# An antibody Fv against a Methylosinus plasmid stabilization protein

A surface on which nonpolar side chains lie among acids and bases poses a difficult problem of recognition. A partner has to cover the nonpolar groups while compensating every charge and backbone group that it takes out of water. This study concerned such a site, formed from strands, helices and loops, on a plasmid stabilization protein from Methylosinus. Nothing was assayed: all structures and all effects on binding were model predictions.

Target sequence: MARLVVTKLAEADLAGILAGVASEAGVGTAEKYCARFESFFDRLSVYPESYPTRPSLGSHIRVGVVFPYLVIYRHDAAEDMIGVLRILHGRRDITRDLLRA

Starting heavy and light variable domains: VH: QVQLVQSGGGVVQPRRSLRLSCAASGFTFSKYYMHWVRQAPGKGLEWVAVIKHDGSEKYYADSVKGRFTVSRDNSKNTLYLQMNSLRAEDTSVYYCARGYGEEESFFYFVYPLDTWGQGTLVTVSS VL: QPVLTQPPSASGSPGQRVTISCSGSSSFQKYRPVNWYQQLPGTAPKLLIYSDNKRPSGVPDRFSGSKSGTSASLAISGLQSEDEAVYYCAANGYSSGNDYVFGGGTKLTVL

Predicted starting complex, target first:
Amino acid sequence: MARLVVTKLAEADLAGILAGVASEAGVGTAEKYCARFESFFDRLSVYPESYPTRPSLGSHIRVGVVFPYLVIYRHDAAEDMIGVLRILHGRRDITRDLLRA
Amino acid sequence: QVQLVQSGGGVVQPRRSLRLSCAASGFTFSKYYMHWVRQAPGKGLEWVAVIKHDGSEKYYADSVKGRFTVSRDNSKNTLYLQMNSLRAEDTSVYYCARGYGEEESFFYFVYPLDTWGQGTLVTVSS
Amino acid sequence: QPVLTQPPSASGSPGQRVTISCSGSSSFQKYRPVNWYQQLPGTAPKLLIYSDNKRPSGVPDRFSGSKSGTSASLAISGLQSEDEAVYYCAANGYSSGNDYVFGGGTKLTVL
């Protein structure tokens, strides 16, 4: 199983998403989304290369989905690590600049 | 053998400046993120700054932002910390430390500080 | 700014097992790897454990790390007098504040 880490930017993304969902649809809905993200991270730790690479975004960058959100991550096979870099709504244009701190 | 040798410490008056140096050997310096960490007398460790392997990105602790500048000269395998507007609370042993050794990475913050310099005492005293 | 909380001190007798805790202040701490550093008196810190539970070359296997949720632990089995040191946990910072954070340190005394 790969070790999954969440970056500072991805943590802020997810916190904003859950706060927005709680405000618009209630705490119970936000808890359901939190559980979906945790389930996704658990599956990704077992199958780190289950989503295709996106070379235009950088070396070893992959894009997973927790609808309607995209989970931008990198798998470092040598270190057996996954870095979750950003979690963005699927309507956003994804660029290399969005992946930087 | 991987080694970091520090210099440039000393006693300095408040509001003055000091530059610390950290000379690297035994590894490809230009491939590694480098850090500064300080320790006030009798206190714990405090992270100060990080610089990307090519010098293009730099990040600072809130306590030193605007006063301290980290830099590197990859042709001389040397890391620097320029400390301006020094205050009594900047009195510490300053350590340089080697971080993540990849050319492109968003992982620099999760990897350990695996090699440390010997420390350089800076005392800010009237 | 995230806070890593360690007990200020710990103690044990030679041959015993001691543990040192490190608690994070954020619910996302479980996704933040924890590193451990040993600082012997009068010396620079030394990497002891990285990525929660991995030992660098040259660190004895009687040092071990673990993490459960937002709490990390350093365990030292077969305690020896040379283990008397200050132990720091560290992790990356959160969305505001410093990019790297140390715990307050735990002074281990070998009785």

Residues are numbered sequentially along each chain, not by an antibody scheme. In each round a script made swaps in the reference, the best design so far. The first reference was the starting design, for which no reliable bound arrangement was found.

## Round 1: light S95Y and N98Y

Light S95Y and N98Y, placed together in the reference, shifted predicted binding unfavorably. Both put aromatic rings in place of small polar groups in CDR-L3. Neither design docked convincingly, so no contact could explain the decline.

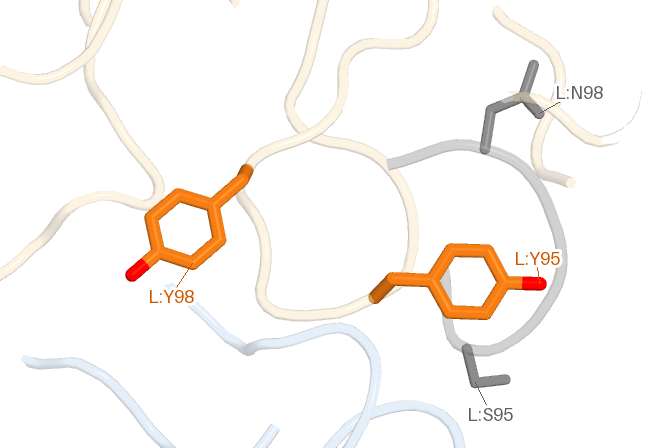
Light S95Y and N98Y, with the old binder laid onto the new pose, old side chains gray and new ones orange; target residues, blue in the close-ups, are too distant to appear here. Dashes in these pictures mark polar contacts in a single prediction; a bond that most other predictions lack is treated as absent in the text.

## Round 2: heavy F106V and Y111P

Heavy F106V and Y111P left the Fv a weaker predicted binder. CDR-H3 lost aromatic surface and gained a proline's backbone restraint, but the complex remained too uncertain to interpret.

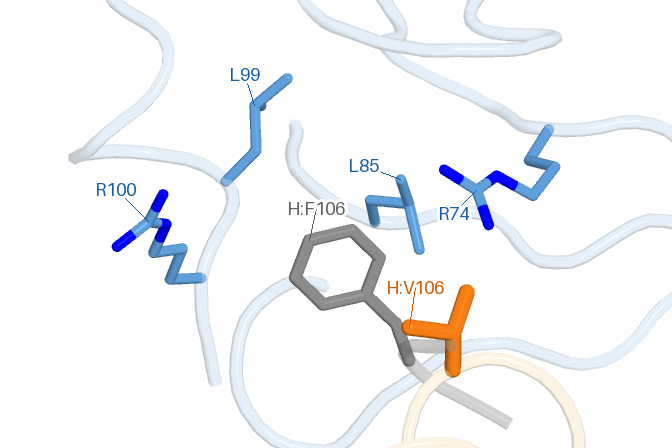
Heavy F106V, with target Arg74, Leu85, Leu99 and Arg100.

## Round 3: light Y31R and Y94G

With light Y31R and Y94G, predicted affinity diminished. One tyrosine became a cation and the other lost its side chain. Again there was no dependable pose to supply a reason, and the starting design remained the reference.

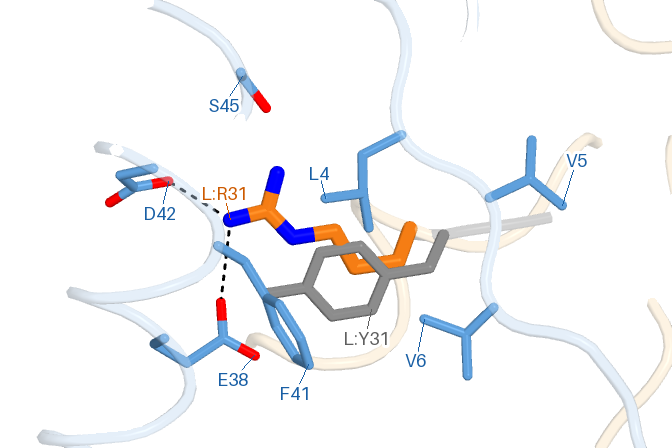
Light Y31R, with target residues including Leu4, Val6, Glu38 and Phe41.

## Round 4: light S51L

Light S51L shifted predicted binding strongly for the better and was carried forward. A well-defined complex appeared, with the backbone of this CDR-L2 residue hydrogen-bonded to target Arg3. Serine has the same backbone, so that bond alone did not explain the gain. Leucine may have helped to seat the loop against the target's strand.

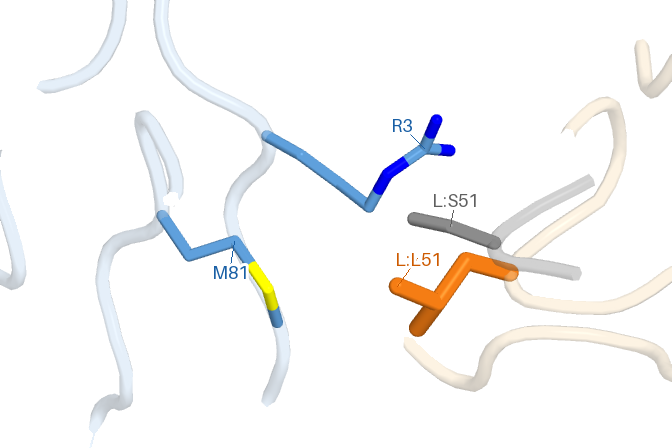
Light S51L, with target Arg3 and Met81.

## Round 5: light L51M and Y94D

Light L51M and Y94D made for a much weaker predicted binder. The defined pose dissolved, and with it the bond from light Leu51 to target Arg3. Light Tyr94, in CDR-L3, had only grazed target Lys8 and Glu11. An aspartate there might have repelled Glu11, although the more flexible methionine could also have been responsible.

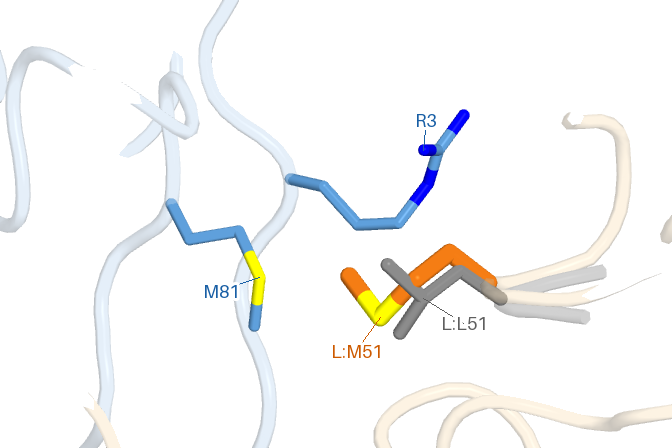
Light L51M, with target Arg3 and Met81.

## Round 6: light Y94Q

Predicted affinity fell with light Y94Q. Glutamine replaced the tyrosine's glancing contacts with a hydrogen bond to target Glu11. Such a bond competes with water, and here it may not have repaid the removal of the ring.

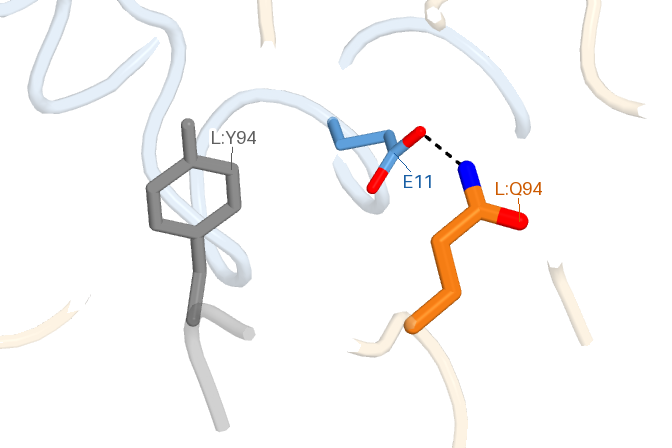
Light Y94Q, with target Glu11 and the old binder laid onto the new pose.

## Round 7: heavy F107W and light Y94L

Heavy F107W and light Y94L moved predicted binding in the favorable direction, and both entered the reference. The larger CDR-H3 ring lay against the same target residues as before: Asp76, Met81, Ile82 and Gly83. Light Leu94 settled against target Glu11, perhaps using the hydrocarbon part of that side chain. Elsewhere, heavy Glu104 gained a salt bridge to target Arg74, and heavy Phe106 reached target Thr7. The interface seemed to fit more closely, but neither swap could be credited alone.

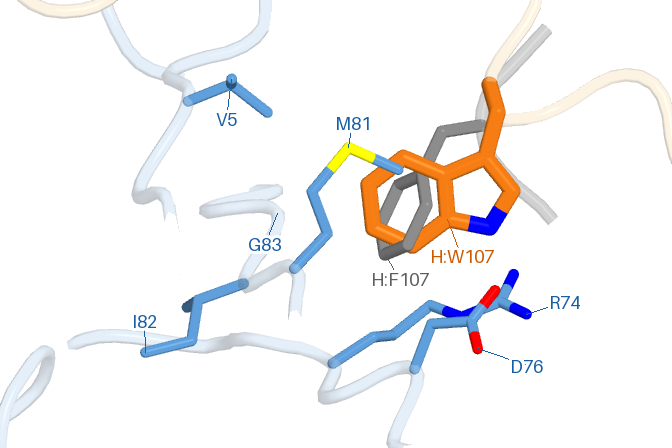
Heavy F107W, with target residues including Asp76, Met81, Ile82 and Gly83.

## Round 8: heavy F109K and light R32L

Heavy F109K and light R32L left a far weaker binder in the prediction, without a credible pose. Heavy Phe109 had covered target Val5, Val6 and Thr7, while light Arg32, in CDR-L1, had hydrogen-bonded to the Val6 backbone. Leucine's side chain cannot donate such a bond, and lysine brought positive charge near target Lys8. Either could have undone the complex.

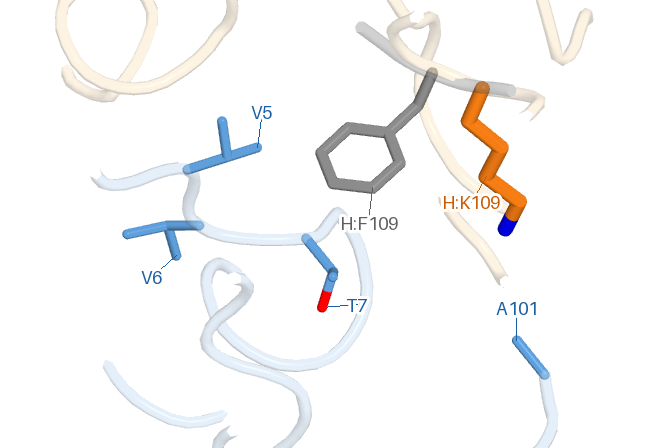
Heavy F109K, with target Val5, Val6, Thr7 and Ala101.

## Round 9: light N53H and D99Q

Under light N53H and D99Q, computed affinity dropped sharply. Light Asn53 had hydrogen-bonded to target Arg3, which histidine merely brushed. Light Asp99 had formed a salt bridge with target Lys8, whereas neutral glutamine found no lasting partner.

Heavy Trp107 gained a hydrogen bond to target Asp76, but heavy Glu104 lost its bridge, and heavy Phe109 and Val110 left target Val6 and Val5, respectively. Releasing the target's cations apparently loosened the wider interface.

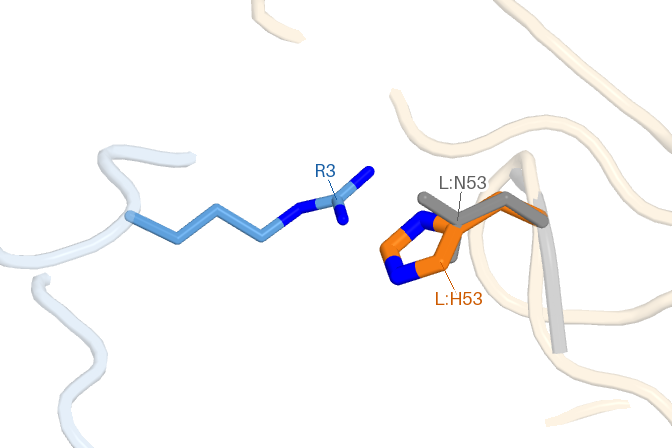
Light N53H, with target Arg3 and the old binder laid onto the new pose.

## Round 10: light F28Y

Light F28Y shifted modelled binding markedly for the worse. Both CDR-L1 rings rested on target Glu11 and Leu14, yet heavy Phe106 lost target Thr7 and Gly83, and heavy Phe109 lost target Val6. The added hydroxyl may have been hard to accommodate, displacing the Fv enough to disturb the other chain.

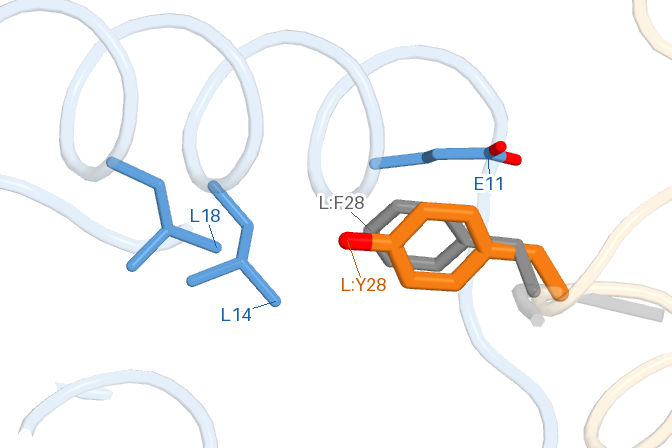
Light F28Y, with target Glu11, Leu14 and Leu18.

## Round 11: heavy E104D and F109E

Heavy E104D and F109E yielded a stronger predicted binder, which became the reference. The shorter Asp104 kept the salt bridge to target Arg74. Glu109 gave up the ring's contacts with target Val5 and Val6, lay along Thr7 and Lys8, and hydrogen-bonded to the Lys8 backbone.

Heavy Phe106 added target Val5 and Met81, while heavy Trp107 shifted its packing from target Asp76, Ile82 and Gly83 toward Glu79. A carboxylate plausibly suited the neighborhood of Lys8, though the shares of the paired swaps were unresolved.

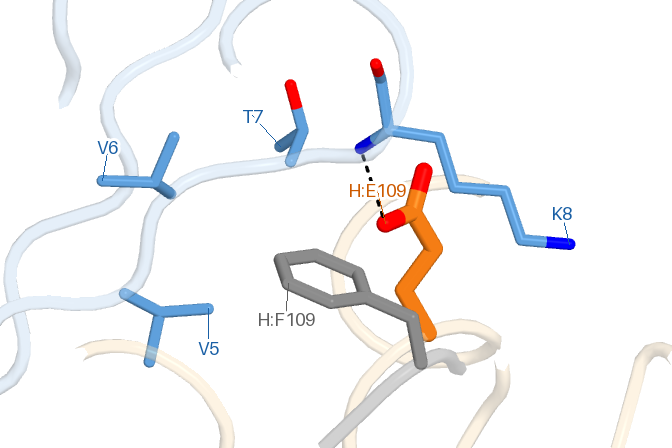
Heavy F109E, with target Val5, Val6, Thr7 and Lys8.

## Round 12: light Y31A

Predicted affinity diminished greatly with light Y31A, and no reliable pose survived. In CDR-L1, Tyr31 had nestled against target Leu4, Val6 and Phe41 while bonding backbone to backbone with Val6. Alanine retained the groups needed for that hydrogen bond, which suggested that the ring held the loop in place.

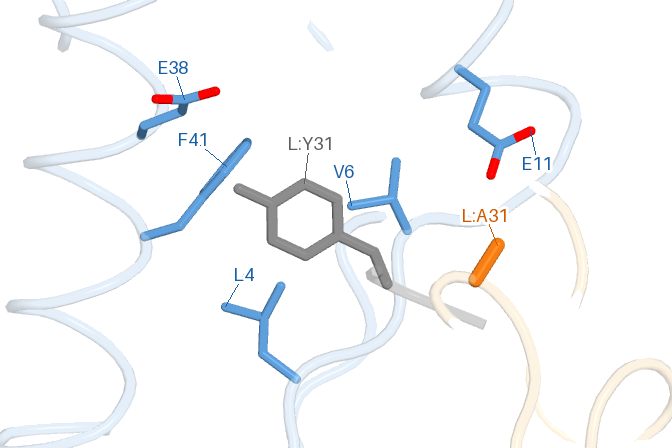
Light Y31A, with target residues including Leu4, Val6 and Phe41.

## Round 13: light Y31T and D52S

Light Y31T and D52S together pushed predicted binding far below that of the reference, again leaving the complex undefined. Threonine offered little of the tyrosine's nonpolar surface, and serine lacked the charge with which light Asp52, in CDR-L2, had paired with target Arg3. Given the alanine result, losing the ring may have been sufficient.

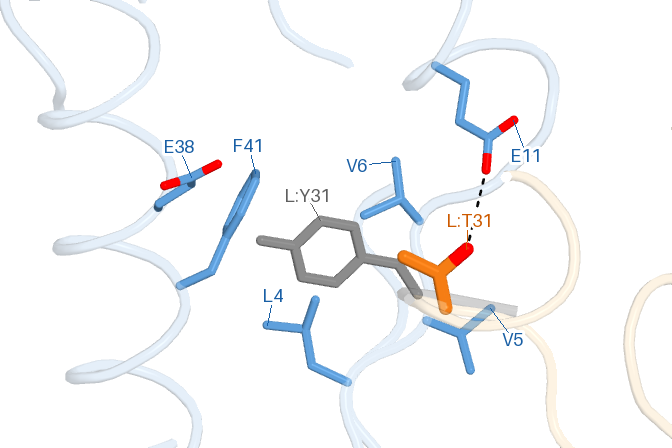
Light Y31T, with target residues including Leu4, Val5, Val6 and Phe41.

## Round 14: heavy F106L

Heavy F106L left the Fv about as good a binder in the prediction, and the reference kept phenylalanine. Leucine preserved contact with target Val5, Arg74, Met81 and Gly83 but lost Thr7, while light Leu51 came to rest against target Arg3. Sufficient nonpolar bulk seemed to matter more here than aromaticity.

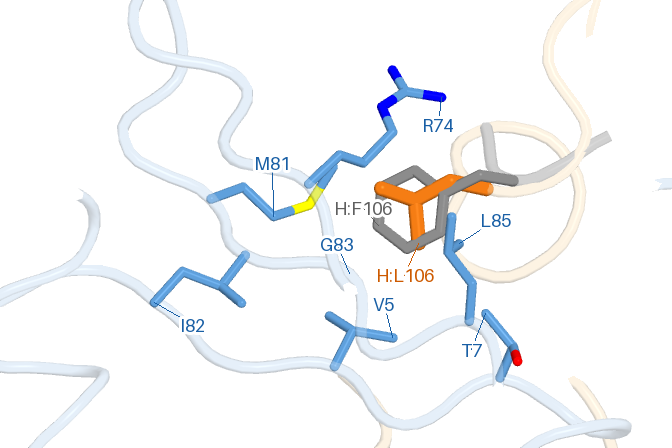
Heavy F106L, with target residues including Val5, Thr7, Arg74, Met81 and Gly83.

## Round 15: light P33M and D52L

With light P33M and D52L, expected affinity declined. Methionine extended the CDR-L1 proline's contact with target Val5 to Arg3 and Met81. Heavy Trp107 and Val110 also gained packing, against target Asp76 and Met81 respectively. Light Leu52, however, made no persistent contact in place of the salt bridge to Arg3. The extra packing may have failed to compensate for the lost ion pair.

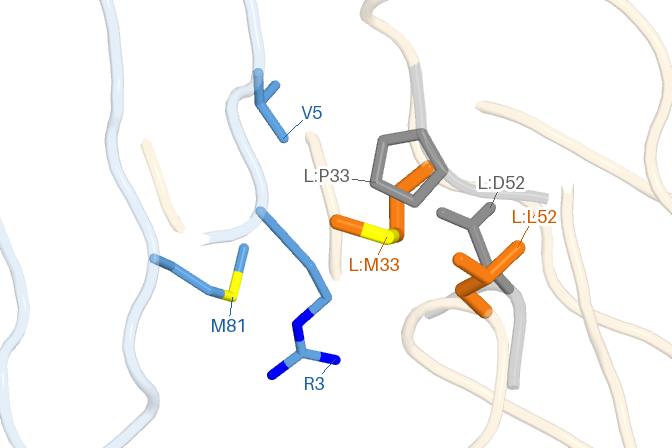
Light P33M and D52L, with target Arg3, Val5 and Met81.

## Round 16: heavy E109N and light L51W

Heavy E109N and light L51W shifted predicted binding very unfavorably. Heavy Asn109 only skimmed target Lys8, losing the glutamate's packing and backbone hydrogen bond. Light Trp51 kept its backbone bond to target Arg3 and spread over Arg3, Glu79 and Met81. Heavy Trp107 regained target Gly83, but heavy Phe106 lost Val5, Thr7 and Met81. Crowding by the new ring, the loss of glutamate, or both could have displaced CDR-H3.

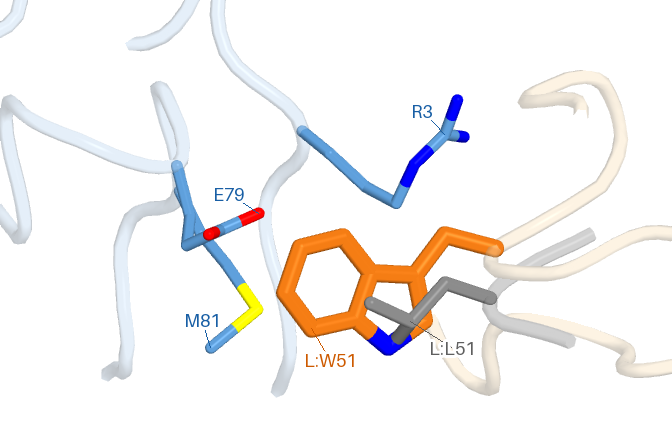
Light L51W, with target Arg3, Glu79 and Met81.

## What the target asked of a binder

The best design came from round 11 and carried light S51L and Y94L with heavy E104D, F107W and F109E. It had a confidently modelled interface and far better predicted binding than the start.

Final sequences: VH: QVQLVQSGGGVVQPRRSLRLSCAASGFTFSKYYMHWVRQAPGKGLEWVAVIKHDGSEKYYADSVKGRFTVSRDNSKNTLYLQMNSLRAEDTSVYYCARGYGEEDSFWYEVYPLDTWGQGTLVTVSS VL: QPVLTQPPSASGSPGQRVTISCSGSSSFQKYRPVNWYQQLPGTAPKLLIYLDNKRPSGVPDRFSGSKSGTSASLAISGLQSEDEAVYYCAANGLSSGNDYVFGGGTKLTVL

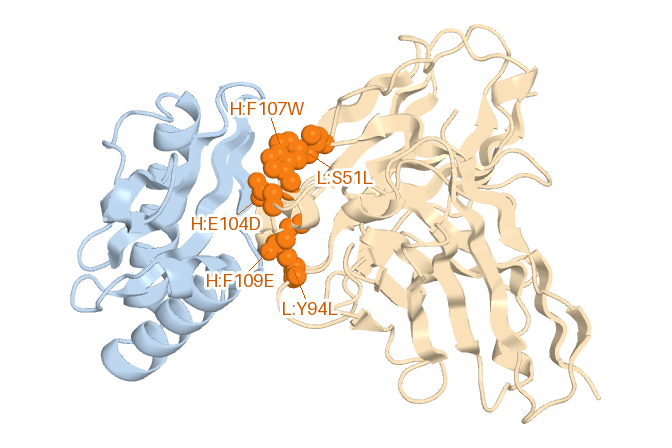
The final complex, with the target pale blue, the binder pale orange and the side chains that differ from the start as orange spheres.

The predictions favored both covering the target strand around Val5 and Val6 and satisfying its backbone. Light Tyr31 did both, supported by a hydrogen bond from light Arg32 and packing from light Pro33 and heavy Val110. Nonpolar side chains were favored at light Phe28 and Leu94, beside target Glu11, and at heavy 106, where phenylalanine or leucine served. Heavy Trp107 lay over target Glu79 and Met81 and hydrogen-bonded to Asp76. Leucine at light 51 brought the decisive predicted gain.

The favored designs also met the target's cations with acids and polar partners: light Asp52 and Asn53 at Arg3, light Asp99 and heavy Glu109 at Lys8, and heavy Asp104 at Arg74. Light Ser95 linked Lys8 and Glu11 through packing and hydrogen bonds. Several of these preferences rested on paired swaps or on modelled contacts alone.

The predictions argued against shrinking light Tyr31, adding a hydroxyl to light Phe28 or placing glutamine at light 94, and more tentatively against neutralizing the acids. They favored new contacts only where the rest of the interface stayed well seated.